The target was a DUF1488 domain-containing protein from Bradyrhizobium.

Target sequence: MDGFKIKIARIEIISPNERGEDLRLAFQFESDQTSFSLPVFLNSREFDDTEVVEVARSKLYEVFRQLCDQCKVWQLSDDERRKLASINARPAS

The starting design was a 77-residue helical minibinder: SREAIEELLRIVEEYRREIARLRSAGLFGSEEGRRVRREVGRRQARVLPAVMADIPNPPADPRLQLIFILGRLEEAQ

Backbone model:
């Protein structure tokens, strides 16, 4: 009910990027409120095929951790929310 | 089919133990490690067609087929 459904939508072999990563896994995330896709890149020479999914999930965790840390300053307190709502209120005059 | 999936999972589980040994011995990237991985790949390739028979539009590459099906099985829990 709450949270995201997560699945691998596509896996591709690509030309290696600057880090030598030649495997691209497109993860699809779906919830009631939003939907998005994120690619994960791996160097196929570092990992066995049976390890790929677990490693890709670990890289995703780090992406979300970094994003969560970066978005902390976007949080609004109740006071800040109230101030922004008053901007839209009609002036008494 | 169920029987093919169970056989694939047996092969994968046995192989994961061998990969763990190769990594702990520092041999994963070695010639010996590559030889072991090729041998297991042949075993997996014999079973994969039966597993993929029920999958619409599977990846064409056998390596990608393995990665894909393992991801699906973990999603299904």

The target's site combined strand residues, including I8, I11 and I13, with an acidic loop and helix spanning S44 to R57. All structures and rankings here came from computation, and none was measured. Each variant was made from the template, the highest-ranked design at that point, and compared with it. Edits always refer to the binder.

## Variant 1: I67Y

Binder I67, on the third helix, rested against target I11, D49 and V52. With tyrosine there, the variant ranked lower and was dropped. No reliable bound arrangement was predicted, perhaps because a rigid ring with a polar tip fitted this largely aliphatic surface poorly.

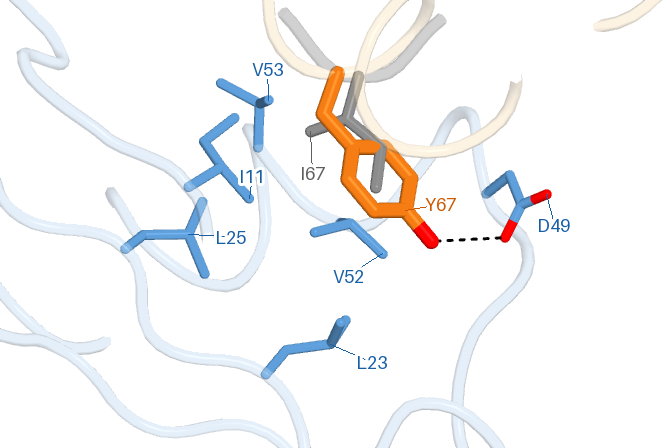
I67Y near target I11, D49 and V52, with the old side chain gray, the new one orange and target residues blue. Only one of the repeated predictions is pictured each time, with dashes for its possible hydrogen bonds; the description keeps to bonds found in a majority of the models.

## Variant 2: E74T

Farther along that helix, binder E74 formed a salt bridge with target R57. The threonine variant ranked higher and became the template. T74 and the binder's G71 backbone both hydrogen-bonded to R57, and binder R16 paired with target E54, although hydrogen bonds to the target's I8 backbone were lost. The shorter side chain may have let R57 approach the helix.

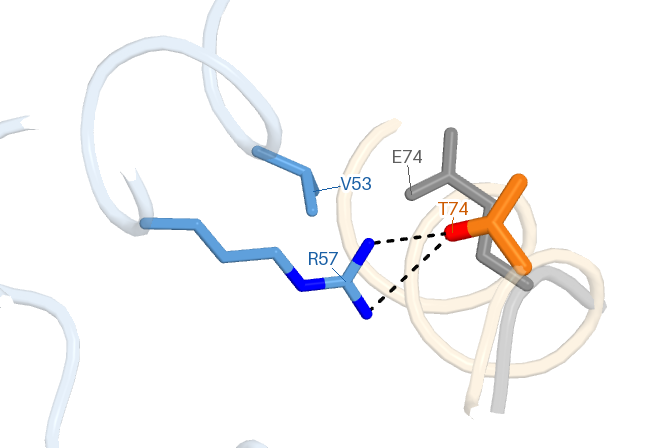
E74T beside target V53 and R57.

## Variant 3: R16N, I19H and F28N

Binder R16 touched target T50 and E54, I19 lay against target D48, and loop residue F28 covered target E46, F47 and D48. Replacing all three produced a far lower rank, with no dependable model of the complex. Losing so much nonpolar surface was a plausible cause, but no single edit could be blamed.

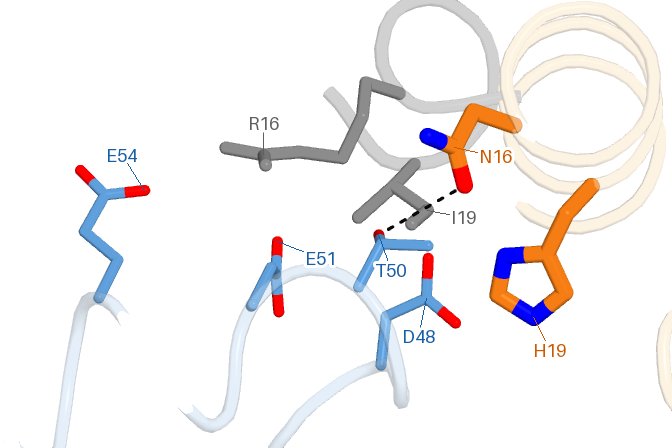
R16N and I19H with target D48, T50, E51 and E54.

## Variant 4: R37K, T74E and E75R

On the second helix, binder R37 paired with target D48, while T74 hydrogen-bonded to target R57 and E75 leaned on target K7. The combination ranked lower and was discarded. K37 kept the salt bridge, but neither E74 nor R75 held a lasting contact. Undoing the earlier threonine edit probably contributed.

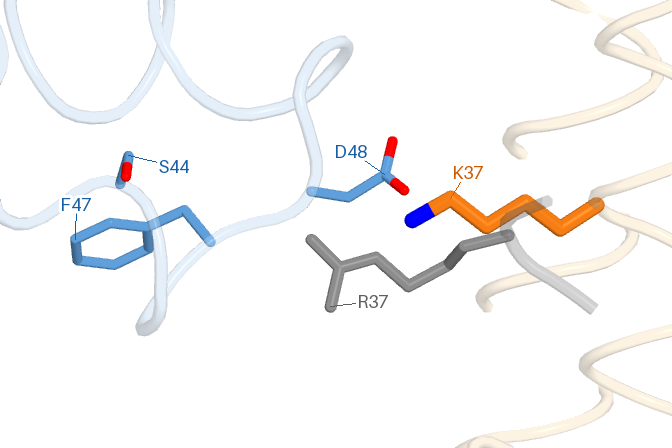
R37K near target S44, F47 and D48.

## Variant 5: R37K

Here only binder R37, the partner of target D48, was changed. The rank was essentially unchanged, and the template stayed. Lysine preserved the salt bridge, though binder R23 and F28 lost some contacts with the target loop. This pointed to the edits at 74 and 75 as the previous variant's likelier problem.

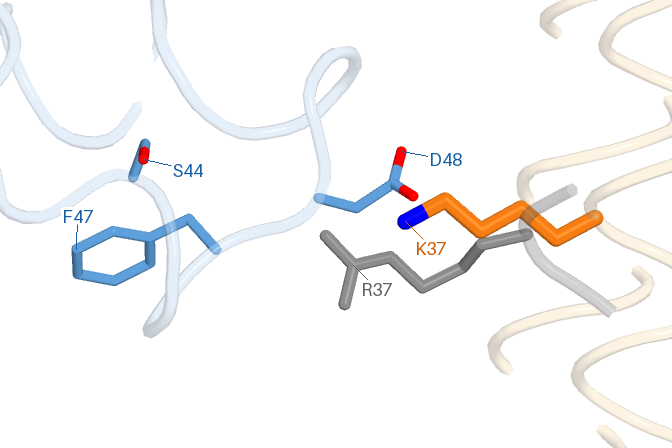
R37K with target S44, F47 and D48.

## Variant 6: Y15R

Binder Y15, on the first helix, hydrogen-bonded to target D48 and lay across D48 and T50. Arginine ranked far higher and was carried forward. It touched the same residues while turning the hydrogen bond into a salt bridge, so a positive charge at this spot apparently suited the acidic surface.

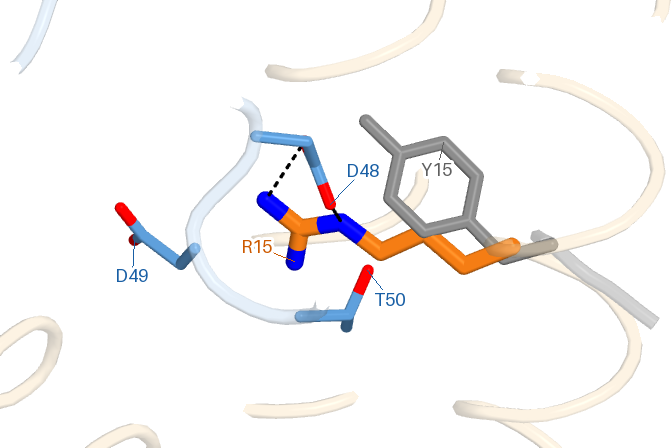
Y15R beside target D48, D49 and T50.

## Variant 7: V40F, G41A and L64A

Binder V40 and G41, on the second helix, had no persistent contact with the target, whereas L64 touched target I11 and I13. Together the edits ranked higher, and all three entered the template.

F40 and A41 stayed off the interface, and A64 reached only I11. Binder D61 and R63 now met I13, and R37 hydrogen-bonded to the target's S44 backbone, while some first-helix contacts faded. A smaller residue at 64 may have let the helix settle differently, or the other edits may have steadied the fold; their shares could not be separated.

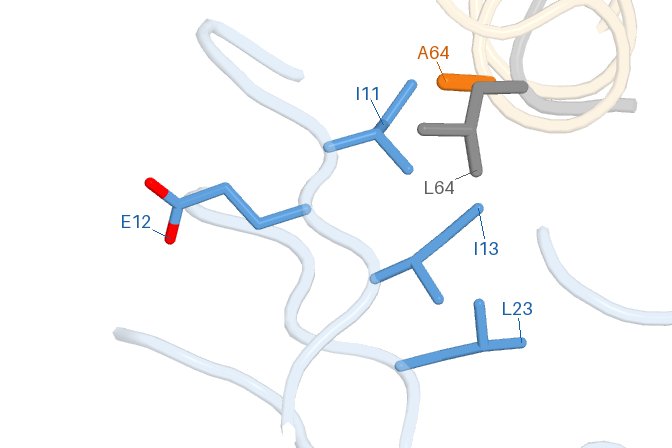
L64A near target I11, E12, I13 and L23.

## Variant 8: I19Y, D61L and A64V

Binder I19 rested on target D48, loop residue D61 on I13, and A64 on I11. This variant ranked far lower and was set aside. Y19 still met D48 and V64 added I13, but L61 only grazed I13, and binder R23 lost its bonds to target E46 and E51. The added bulk may have displaced the binder from the acidic loop.

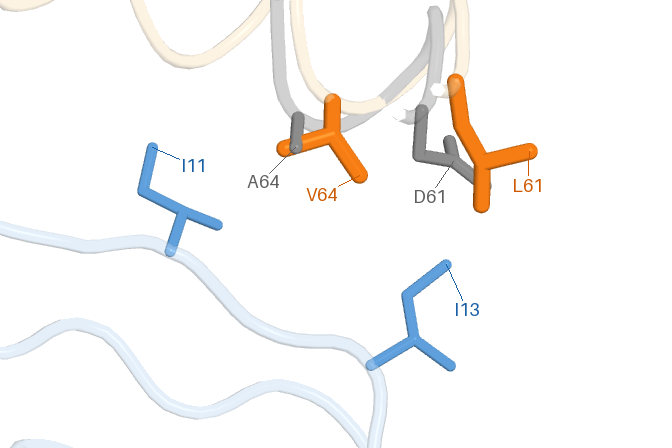
A64V and D61L against target I11 and I13.

## Variant 9: I67R

Binder I67 still sat among target I11, D49 and V52. Arginine lowered the rank, so isoleucine remained. R67 reached target L23 and formed a salt bridge with D49, but binder D61 and R63 lost I13. Placing a charge among nonpolar side chains probably cost more than the new pairing returned.

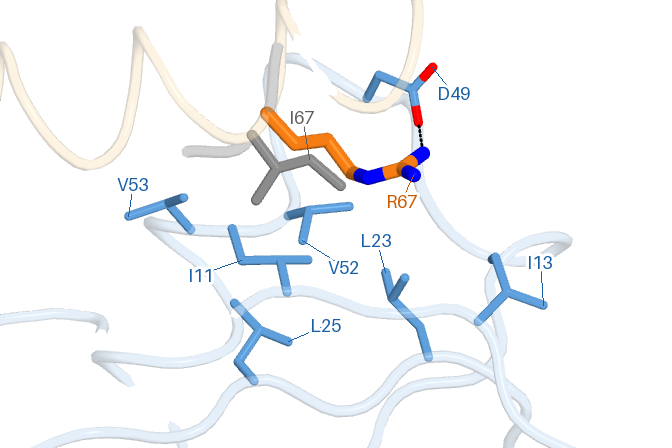
I67R among target I11, L23, D49 and V52.

## Variant 10: F28N

Binder F28 spread its ring over target E46, F47 and D48. On its own, the asparagine edit ranked lower and was not kept. N28 made no stable contact, and binder R23 and R37 lost hydrogen bonds to the target's E46 and S44 backbone. The ring seemed to help seat that whole loop.

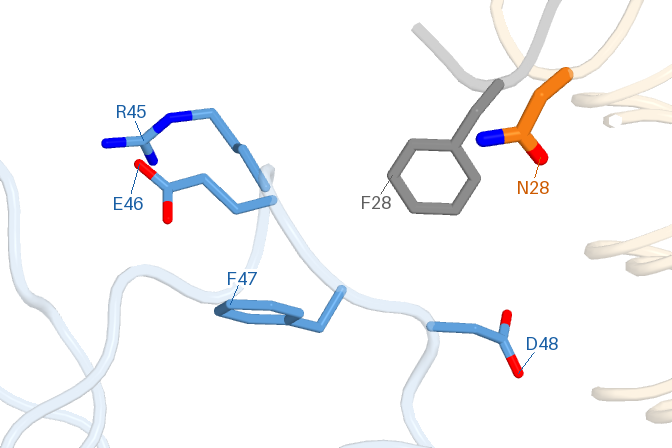
F28N beside target R45, E46, F47 and D48.

## Variant 11: I67M

Methionine was next tried in place of binder I67, the neighbor of target I11, D49 and V52. It ranked about level with the template, which was retained. M67 kept those contacts and added target L23, while binder F68 lost I11. A flexible, nonpolar chain apparently fitted where tyrosine and arginine had not.

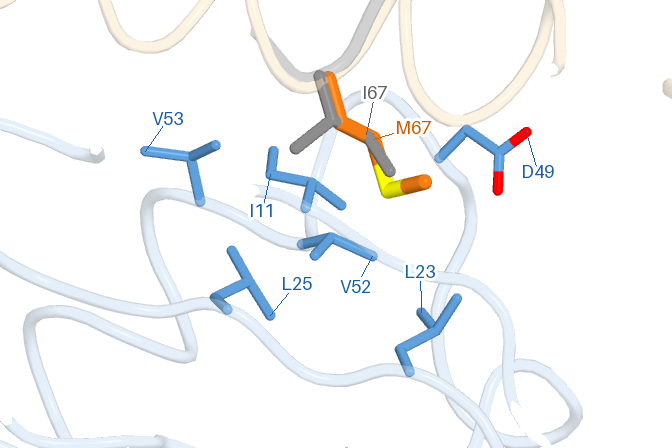
I67M among target I11, L23, D49 and V52.

## Variant 12: F68Y

Binder F68 lay against target I11. Adding a hydroxyl left the rank much as it was, and the template stood. Y68 made the same contact, suggesting that the hydroxyl found neither a partner nor an obstacle.

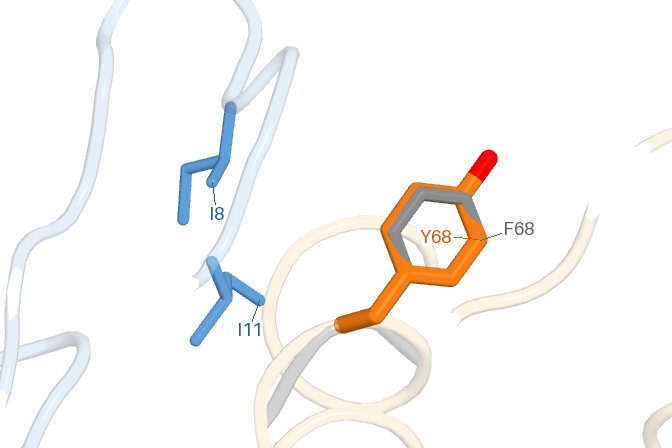
F68Y near target I8 and I11.

## Variant 13: E75Q

Near the binder's C-terminus, E75 touched target K7 and, in this template, hydrogen-bonded to the I8 backbone. Glutamine ranked about equally and was not adopted. It bonded to the target's I6 backbone instead, so the negative charge appeared dispensable.

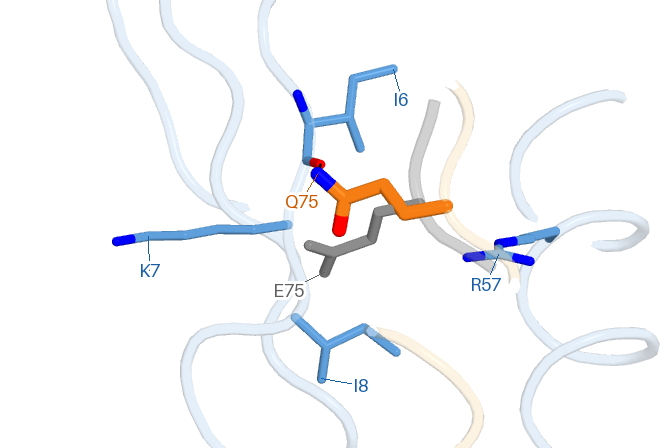
E75Q with target I6, K7, I8 and R57.

## Variant 14: R23H, F28K and R63H

Binder R23 bonded to target E51 and the E46 backbone, F28 covered E46 to D48, and R63 touched I13 and paired with D49. A lower rank followed, leaving the template in place. H23 lost hold of the target, H63 kept a hydrogen bond to D49, and K28 paired with E51. That new salt bridge apparently could not offset the missing ring and arginines.

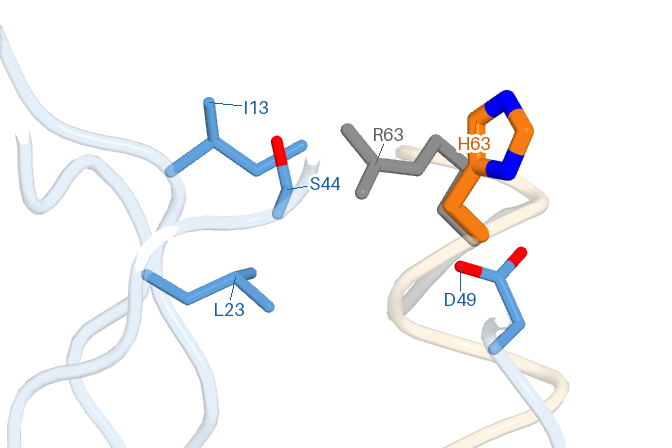
R63H near target I13, L23, S44 and D49.

## Variant 15: R37Q

Binder R37 paired with target D48 and hydrogen-bonded to the backbone of S44 and F47. The rank hardly moved with glutamine, and arginine stayed. Q37 kept just a hydrogen bond to D48, implying that charge was not essential here, perhaps because binder R15 already paired with that aspartate.

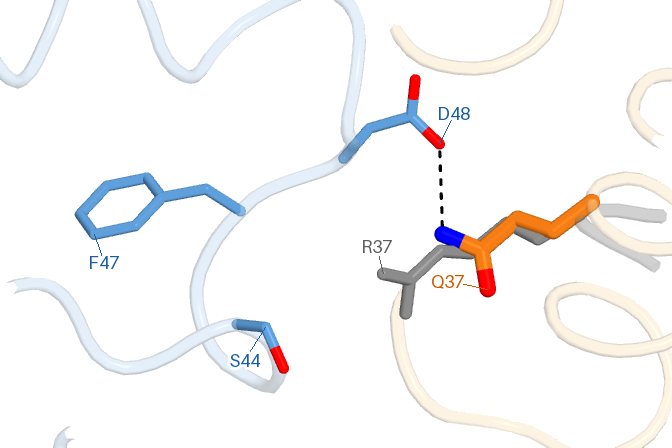
R37Q beside target S44, F47 and D48.

## Variant 16: R15Y

Binder R15 formed a salt bridge with target D48 and touched T50. Restoring tyrosine ranked far lower, and the edit was rejected. Y15 recovered its hydrogen bond to D48, but binder R23 and F28 lost contacts with the target loop. The reversal supported the inference that charge mattered at position 15.

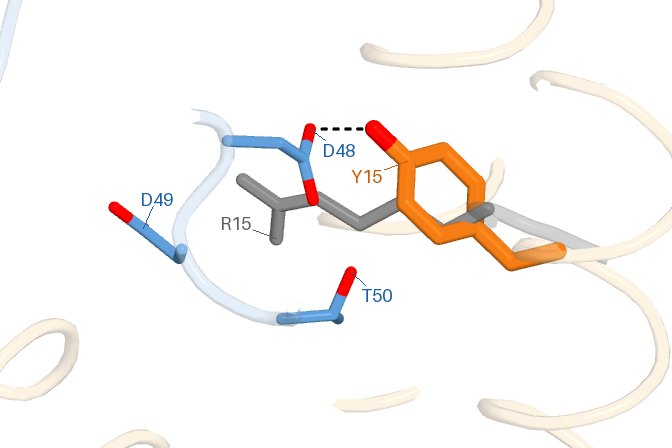
R15Y beside target D48, D49 and T50.

## Variant 17: F28P, R37I and A64D

Binder F28 and R37 both engaged the target loop around F47 and D48, and A64 touched target I11. The triple variant ranked far lower and went no further. P28 lost the loop, I37 scarcely reached D48, and D64 still met I11. Removing the ring and a polar partner for D48 together was a likely cause, though no edit was isolated.

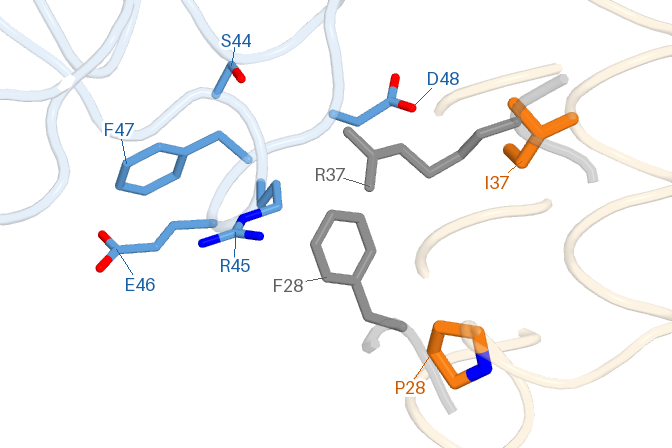
F28P and R37I along target S44 to D48.

## Variant 18: F68M

The ring of binder F68, which met target I11, was exchanged for methionine. The two designs ranked alike, so phenylalanine remained. M68 only brushed I11, while binder R63 gained a salt bridge with target D22. Close packing at 68 seemed to contribute little.

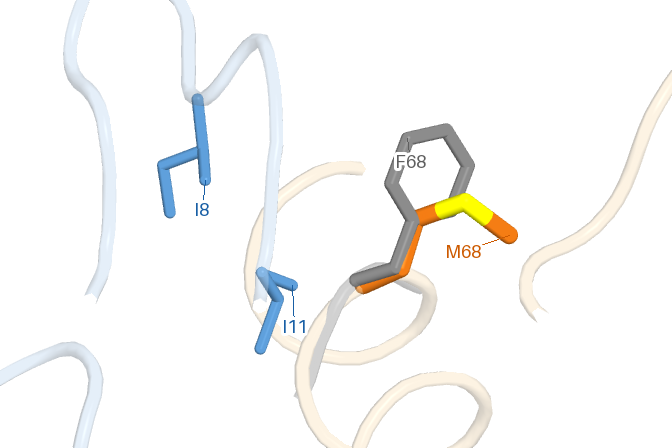
F68M near target I8 and I11.

## Variant 19: A64E

Binder A64 touched only target I11. Glutamate made no appreciable difference to the rank and was not carried forward. E64 extended over target I11, E12 and I13 and hydrogen-bonded to the I13 backbone. The added contacts did not explain the unchanged rank, but the position evidently tolerated a long, charged side chain.

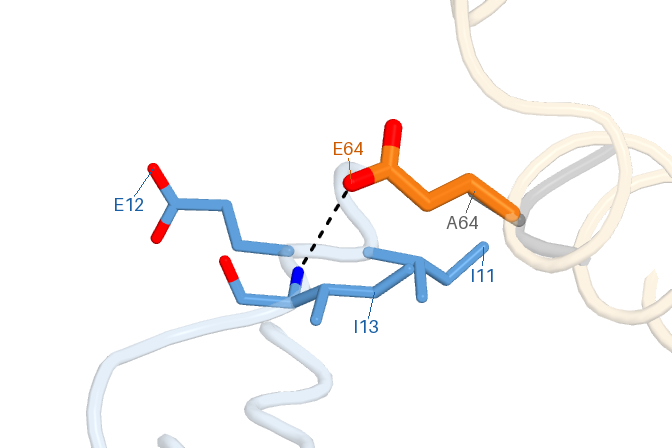
A64E against target I11, E12 and I13.

## What the predictions favored

The best design overall was variant 7, carrying Y15R, V40F, G41A, L64A and E74T. It ranked far higher than the start, and its interface was predicted with confidence.

Final sequence: SREAIEELLRIVEERRREIARLRSAGLFGSEEGRRVRREFARRQARVLPAVMADIPNPPADPRAQLIFILGRLTEAQ

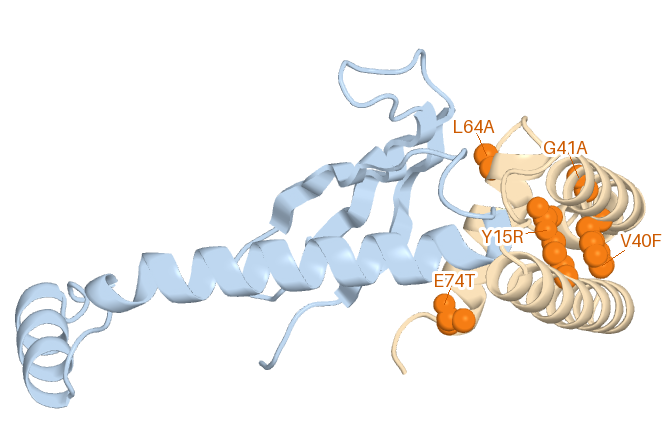
The final complex, with the target pale blue, the binder pale orange and side chains that differ from the start as orange spheres.

The predictions favored arginine at binder position 15 facing target D48, phenylalanine at 28 over target E46 to D48, and a nonpolar, non-aromatic residue such as isoleucine or methionine at 67 against target I11 and V52. At 74, a small hydrogen-bonding threonine suited target R57 better than glutamate. Binder I19, R23 and R63 also lined the acidic patch, but were changed only in groups, so their individual importance remained uncertain.

There was more freedom at 37, which accepted lysine or glutamine, and at 64, 68 and 75. The changes to avoid were tyrosine at 15, loss of the ring at 28, and tyrosine or arginine at 67, even where the replacement offered a new salt bridge.